# Tuning an antibody against a Sphingomonadales monooxygenase

The target was an antibiotic biosynthesis monooxygenase from Sphingomonadales, possibly a single domain of it: MLIVAGRIETARELVDELFTELRAGIEDSLREDGCRFYSFGMEDRDLGHILTLQIWRDEAALAAHLARPELGAIVGKWQDRFVVHTRLYDAANERMVGEWRDPAHERLIRESRP

The starting binder was an antibody Fv: VH: QVQLQQPGAELVKPGASVKLSCKASGYNLMFLILNWVKQRPGQGLEWIGNIAFVIRYKHYNEKFKNKATLTVDTSSSTAYMQLSSLTSDDSAVYYCANLNYYFDYWGQGTLVTVSA VL: DIVMTQAAPSVPVTPGESVSISCRSSKSVYDDKYGNQAYWFLQRPGQSPQLLIYRASDRYSGVPDRFSGSGSGTAFTLRISRVEAEDVGVYYCLQTLEYPYTFGAGTKLELK

Backbone model:
């Protein structure tokens, strides 16, 4: 199992555009064979910092993802306008940690959505 | 600036091995998939294989799987192709290239000459 | 393996004329999600190949509009209008639908 985790950095005035483009690929990436988790989060808009976390079954799945034309389009467009500080980890022995469900908390979260 | 840097020439003897280098600069290595291409003098282009740089995942053209070995050194941003058991049929220019729709770049090629 | 066939090994041309170069694949190179996985490259004398066309018809950044690609599935054409002296070289098609990636044998564009 592979974990990709880190930060993507760009200029403050560009970060919302980059974030929108990265998030547009999430749903399709989650449908890829071997993608177990794939997300981007805004860490600090004023610094232009975006976090990524991805979990891949194996190297073959991640290699297929890296070869996708949509990823190539983003890399080609942004290559001279972002810096990527990500790390790749081999991981094993996945265990459930901290899963807890409370109907009142689930209702509160659902009701806070626009 | 994005560049793929290759040495210009290698002169080698039959039966030996040679290790060709391709140094990437100006790339984010996480996204780099590096392809190797052979061109014999006066002839066409032939795809040898590729390697995803950081994860080191490889594909080989079956024709070359016993001839070529692809590796990378991420600390030096350099990909390598080792050619083994050299014969005169291995005399060619060897290119490295990323073959990306939106960002295509080729090395200048290394001329390998296999001569007694 | 997908075979890419360029039937013409060379095409003579006079500067200012238009020319077409053909490529056929032994199997469709069309992907339902990504379109035609076909490229055109130019290799000028003494130089590395350079990308002209991707997805059979999309012009690579910086390539002049006198280069155009057409076709789908198994048949592809590169058209060069108003040929210039610097267009001389060998033109290759490439498919990337499946491994191994395969090039056509090349078509040499020669000045008359």

The site was mostly helical, running from target E59 to Q79, with strand residues such as V84 and L88 alongside. The heavy-chain CDR loops covered most of it, while light-chain CDR-L1 met target R68, P69 and E70. Numbering is sequential along each chain.

All structures and binding outcomes here were computed rather than measured. Each variant was built from and compared with the reference, the best design up to that point.

## 1. Heavy-chain Y57L

Heavy-chain Y57, in CDR-H2, lay against target E59, A60 and A63. With leucine there, the variant scored far below the reference. The model could not place it reliably, so any need for a broad ring on this helix remained an inference.

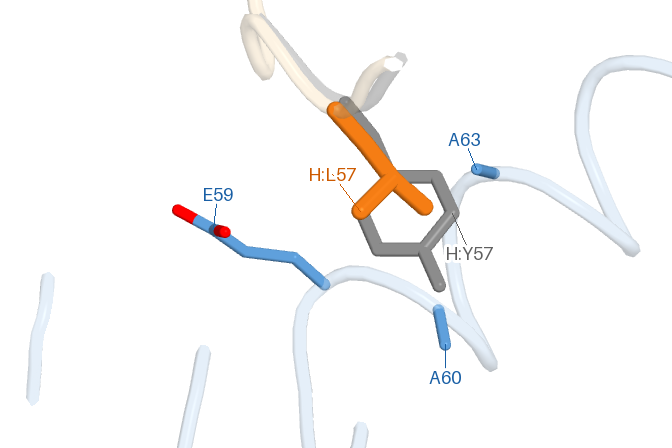
Heavy-chain Y57L near target E59, A60 and A63, with the old side chain gray, the new one orange and target residues blue. Each close-up shows one of several predicted models, with close polar atoms joined by dashes; the discussion ignores those that don't recur across predictions.

## 2. Heavy-chain Y57N/Y102F

The same tyrosine became asparagine, while heavy-chain Y102, which touched target G72 and A73 from CDR-H3, became phenylalanine. By the model, this pair was far less likely to bind. No dependable complex emerged, and losing the ring at 57 was again a possible cause.

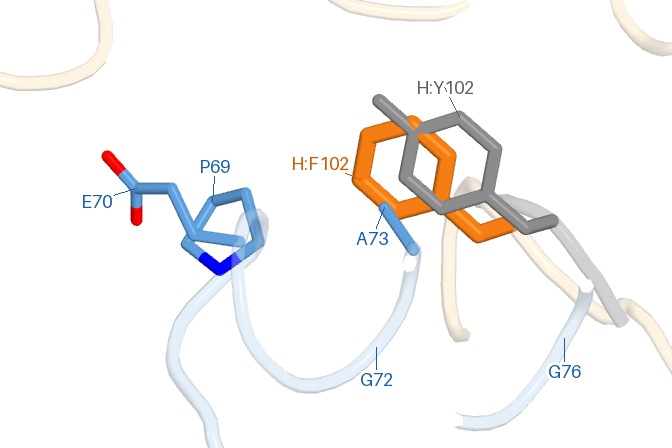
Heavy-chain Y102F near target P69, G72 and A73.

## 3. Heavy-chain I33L/Y101V

Heavy-chain I33, in CDR-H1, rested on target L66 and A67, and heavy-chain Y101, in CDR-H3, on P69. Substituting leucine and valine gave a variant that scored below the reference.

The leucine only grazed target A67, and the valine held no lasting contact. Light-chain K33 also lost its salt bridge to target D28, along with its proximity to the like-charged R68. Poorer packing at either substituted position could have been responsible.

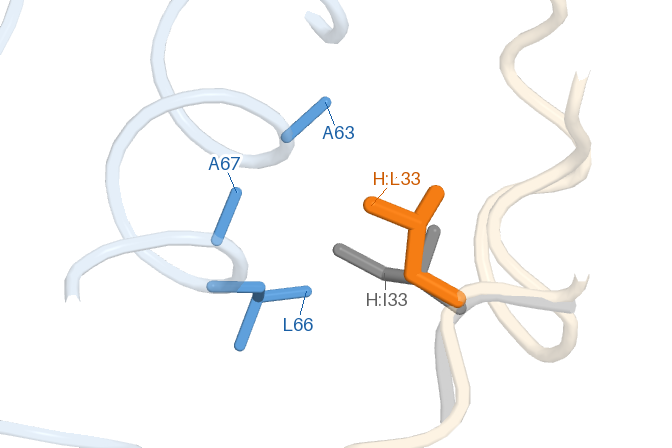
Heavy-chain I33L beside target A63, L66 and A67.

## 4. Heavy-chain Y101L

Leucine replaced the heavy-chain tyrosine on target P69, and the variant scored about level with the reference, which stayed in place. Leucine still covered the proline, suggesting that this contact needed nonpolar surface more than a ring or hydroxyl.

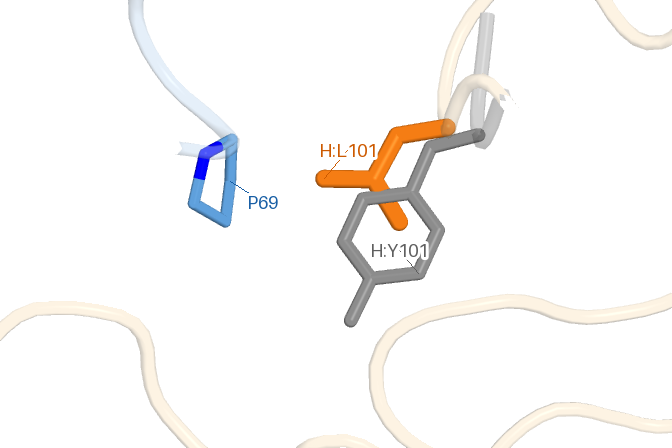
Heavy-chain Y101L beside target P69.

## 5. Heavy-chain M30Q/R56G

Heavy-chain M30, in CDR-H1, touched target V4, while heavy-chain R56, in CDR-H2, had no consistent partner on the target. With glutamine and glycine in their places, the model found binding far more likely, and this variant became the reference.

Heavy-chain Q30 hydrogen-bonded to the backbone of target V84. Nearby, target Q79 gained hydrogen bonds from the heavy-chain Y27 backbone and from heavy-chain N28, which also packed against it. An amide suits exposed strand backbone and may have settled the whole loop, though removing the arginine could also have contributed.

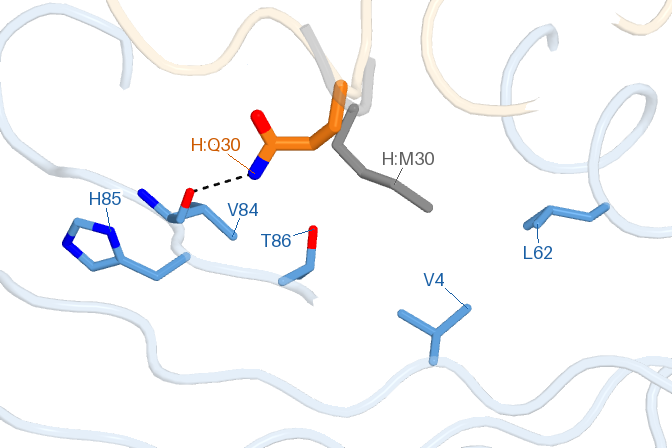
Heavy-chain M30Q among target V4, V84, H85 and T86.

## 6. Heavy-chain N28S

Heavy-chain N28 now nestled against target Q79, F82 and V84, hydrogen-bonding to Q79 and to the backbone of F82 and V84. Shortening it to serine put the variant far below the reference.

Serine kept no stable contact, and the bond from heavy-chain Y27 to target Q79 disappeared. The side chain was probably too short to bridge these partners.

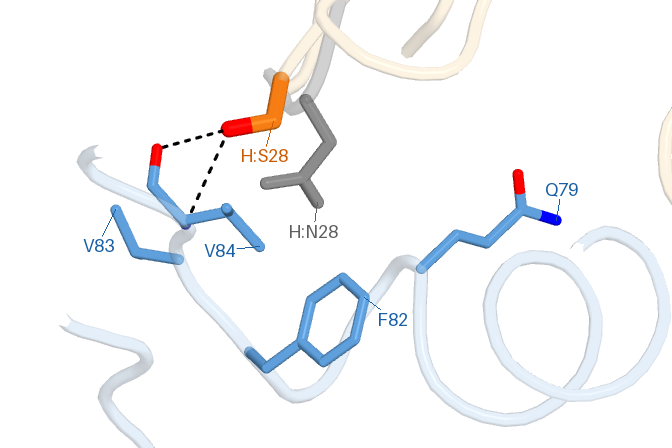
Heavy-chain N28S near target Q79, F82, V83 and V84.

## 7. Heavy-chain N28V

Valine next replaced the same asparagine beside target Q79, F82 and V84. Binding was much less likely, by the model.

Valine still touched those residues, but its side chain could not hydrogen-bond. Heavy-chain Y27 lost its bond to target Q79, and heavy-chain F31 slipped off V84. Filling the space was apparently not enough.

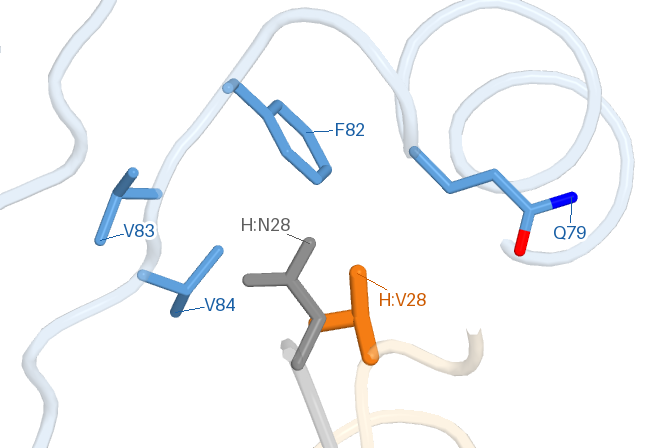
Heavy-chain N28V near target Q79, F82, V83 and V84.

## 8. Heavy-chain Y101M

Heavy-chain Y101, still on target P69, became methionine. This variant scored above the reference and replaced it.

Methionine touched the same proline. Its long, flexible side chain may have fitted the ring more closely, but the contacts alone did not explain the gain.

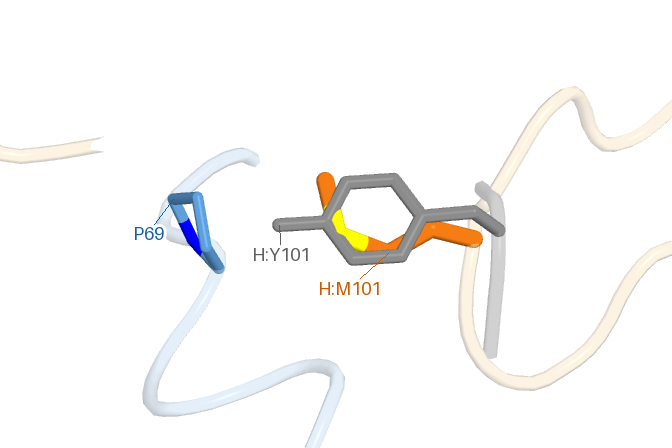
Heavy-chain Y101M beside target P69.

## 9. Heavy-chain N28W/Y102F

Tryptophan replaced heavy-chain N28, the hydrogen-bonding partner of target Q79, F82 and V84. Phenylalanine replaced heavy-chain Y102, which by now covered target P69, G72 and A73. The pair scored far below the reference.

Phenylalanine preserved the tyrosine's contacts. Tryptophan leaned on target V75, Q79 and F82 without the asparagine's hydrogen bonds, and heavy-chain Y27 let go of Q79 and V83. That pointed to position 28, although neither substitution was tested alone.

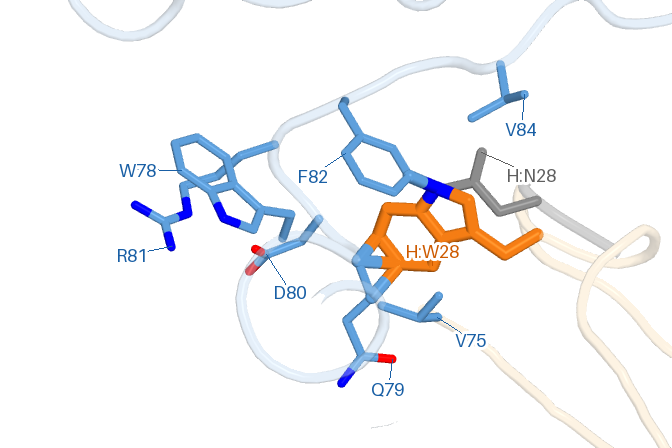
Heavy-chain N28W among target V75, Q79, F82 and V84.

## 10. Heavy-chain Y102L/light-chain Y34E

Heavy-chain Y102, over target P69, G72 and A73, became leucine. Light-chain Y34, which lay against target P69 and E70 and hydrogen-bonded to E70, became glutamate. The model rated this variant far less likely to bind.

It yielded no trustworthy arrangement to inspect. Repulsion between the new glutamate and target E70 was plausible, as was a cost from losing either ring.

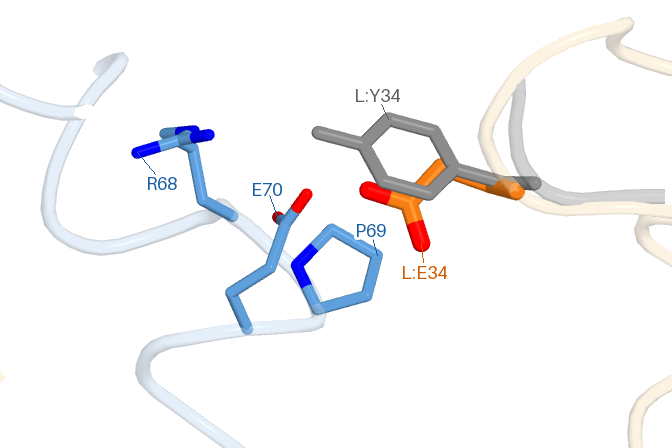
Light-chain Y34E near target R68, P69 and E70, with the variant overlaid on the earlier design's pose.

## 11. Heavy-chain F103W

Heavy-chain F103, in CDR-H3, sat against target G72, V75 and G76. Enlarged to tryptophan, it left the variant scoring far below the reference.

Tryptophan kept target V75 and G76 but not G72. Heavy-chain F31 picked up target L66, yet heavy-chain Y27 and N28 lost their bonds to Q79, and Y27 left V83. The larger ring seemed to disturb neighboring CDR-H1.

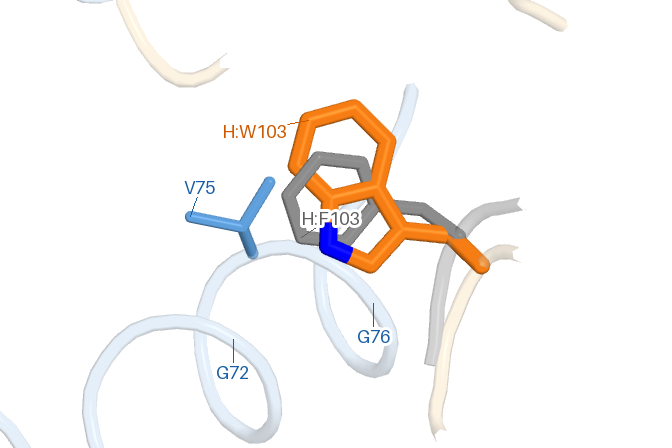
Heavy-chain F103W beside target G72, V75 and G76.

## 12. Heavy-chain A52P/M101W

Heavy-chain A52, in CDR-H2, just brushed target L66, while heavy-chain M101 lay on P69. With proline and tryptophan, the variant was more likely to bind, by the model, and both substitutions were carried forward.

Proline lightly touched target A63 and L66, and tryptophan stayed on P69. Heavy-chain F103 lost target G76, and light-chain K33 lost a salt bridge to E70. These contacts offered no clear explanation, though a stiffer CDR-H2 or broader cover over P69 might have helped.

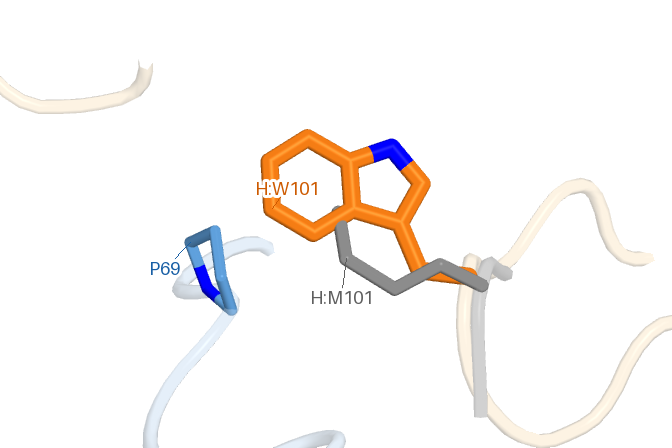
Heavy-chain M101W beside target P69.

## 13. Heavy-chain F31Y/Y102Q

Heavy-chain F31, on the hydrophobic patch of target L71, V75 and V84, became tyrosine. Heavy-chain Y102, on target P69, G72 and A73, became glutamine. Together they scored below the reference.

Tyrosine retained the patch, but glutamine only skimmed target G76 and K77, and heavy-chain Q30 lost its packing against V84. The small helix residues probably suited a flat ring at 102, though a hydroxyl on the nonpolar patch may also have been costly.

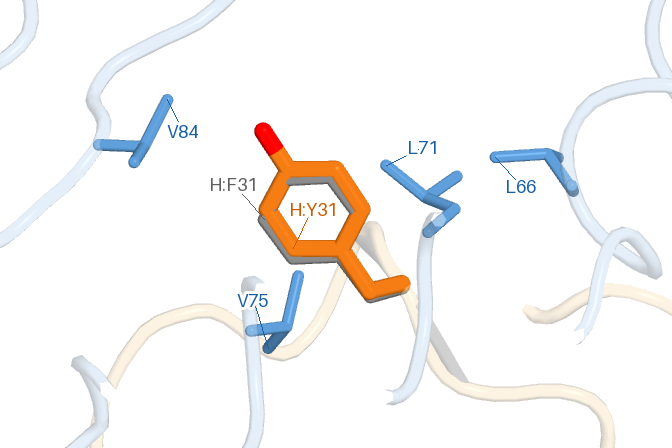
Heavy-chain F31Y among target L66, L71, V75 and V84.

## 14. Heavy-chain N28I/Y57D

Isoleucine replaced heavy-chain N28, bonded to target Q79, F82 and V84, and aspartate replaced heavy-chain Y57, on E59, A60 and A63. Modelled binding became far less likely.

Isoleucine merely packed against target F82 and V84, while aspartate held no contact, perhaps repelled by E59. Heavy-chain F31 gained target L66, but heavy-chain Y27 lost Q79 and V83, and heavy-chain Q30 lost its bond to the V84 backbone. Both substitutions plausibly hurt.

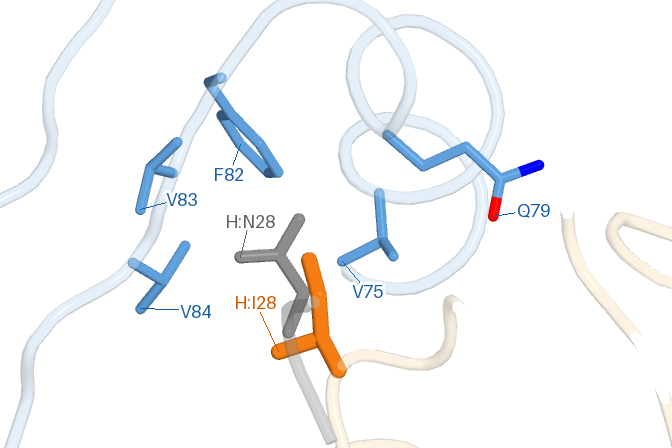
Heavy-chain N28I near target Q79, F82, V83 and V84.

## 15. Heavy-chain N28Q/Y57F

Heavy-chain N28, linking target Q79 with F82 and V84, became glutamine, and heavy-chain Y57, on E59, A60 and A63, became phenylalanine. The variant scored below the reference.

Phenylalanine kept the helix contacts and glutamine the backbone bonds. Target Q79, however, bonded to heavy-chain Y105 instead of positions 27 and 28. Heavy-chain P52 settled onto target A63, while heavy-chain Q30 lost a bond to T86. The longer amide may have shifted the loop, although the missing hydroxyl at 57 could not be excluded as a cause.

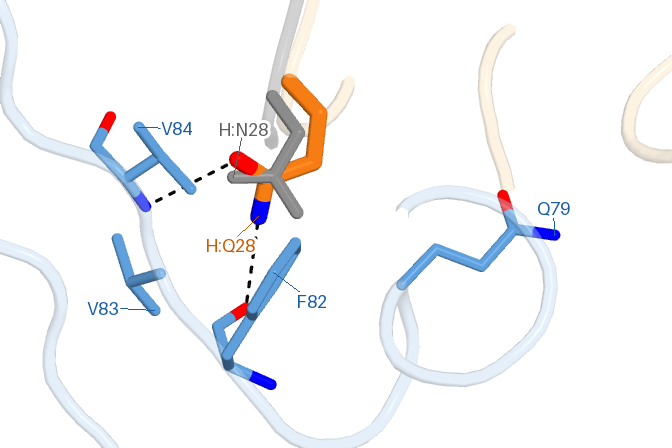
Heavy-chain N28Q near target Q79, F82, V83 and V84.

## The final design and what the target favored

Variant 12 was the best overall. Carrying heavy-chain M30Q/A52P/R56G/Y101W, it scored far above the start and had a confidently predicted interface.

Its sequence was: VH: QVQLQQPGAELVKPGASVKLSCKASGYNLQFLILNWVKQRPGQGLEWIGNIPFVIGYKHYNEKFKNKATLTVDTSSSTAYMQLSSLTSDDSAVYYCANLNWYFDYWGQGTLVTVSA VL: DIVMTQAAPSVPVTPGESVSISCRSSKSVYDDKYGNQAYWFLQRPGQSPQLLIYRASDRYSGVPDRFSGSGSGTAFTLRISRVEAEDVGVYYCLQTLEYPYTFGAGTKLELK

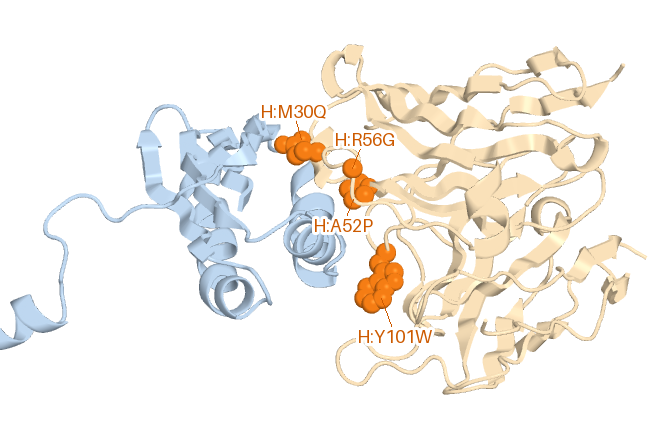
The final complex, with the target pale blue, the binder pale orange and side chains that differ from the start as orange spheres.

The predictions favored amides in CDR-H1: heavy-chain N28 bonding to target Q79 and the F82 and V84 backbone, and heavy-chain Q30 reaching V84 and T86. Along the helices, they favored nonpolar packing from heavy-chain F31, I33, I55 and F103, with rings at heavy-chain 57 and 102 and light-chain 34. Over target P69, heavy-chain 101 did best with methionine or tryptophan. Several of these preferences, including Q30 and W101, rested on paired substitutions, and I55 was never varied.

By the model, the changes to avoid were replacing heavy-chain N28, enlarging F103 and removing the ring at 57. More tentatively, the predictions disfavored losing the ring at heavy-chain 102 or placing acidic side chains near target E59 and E70.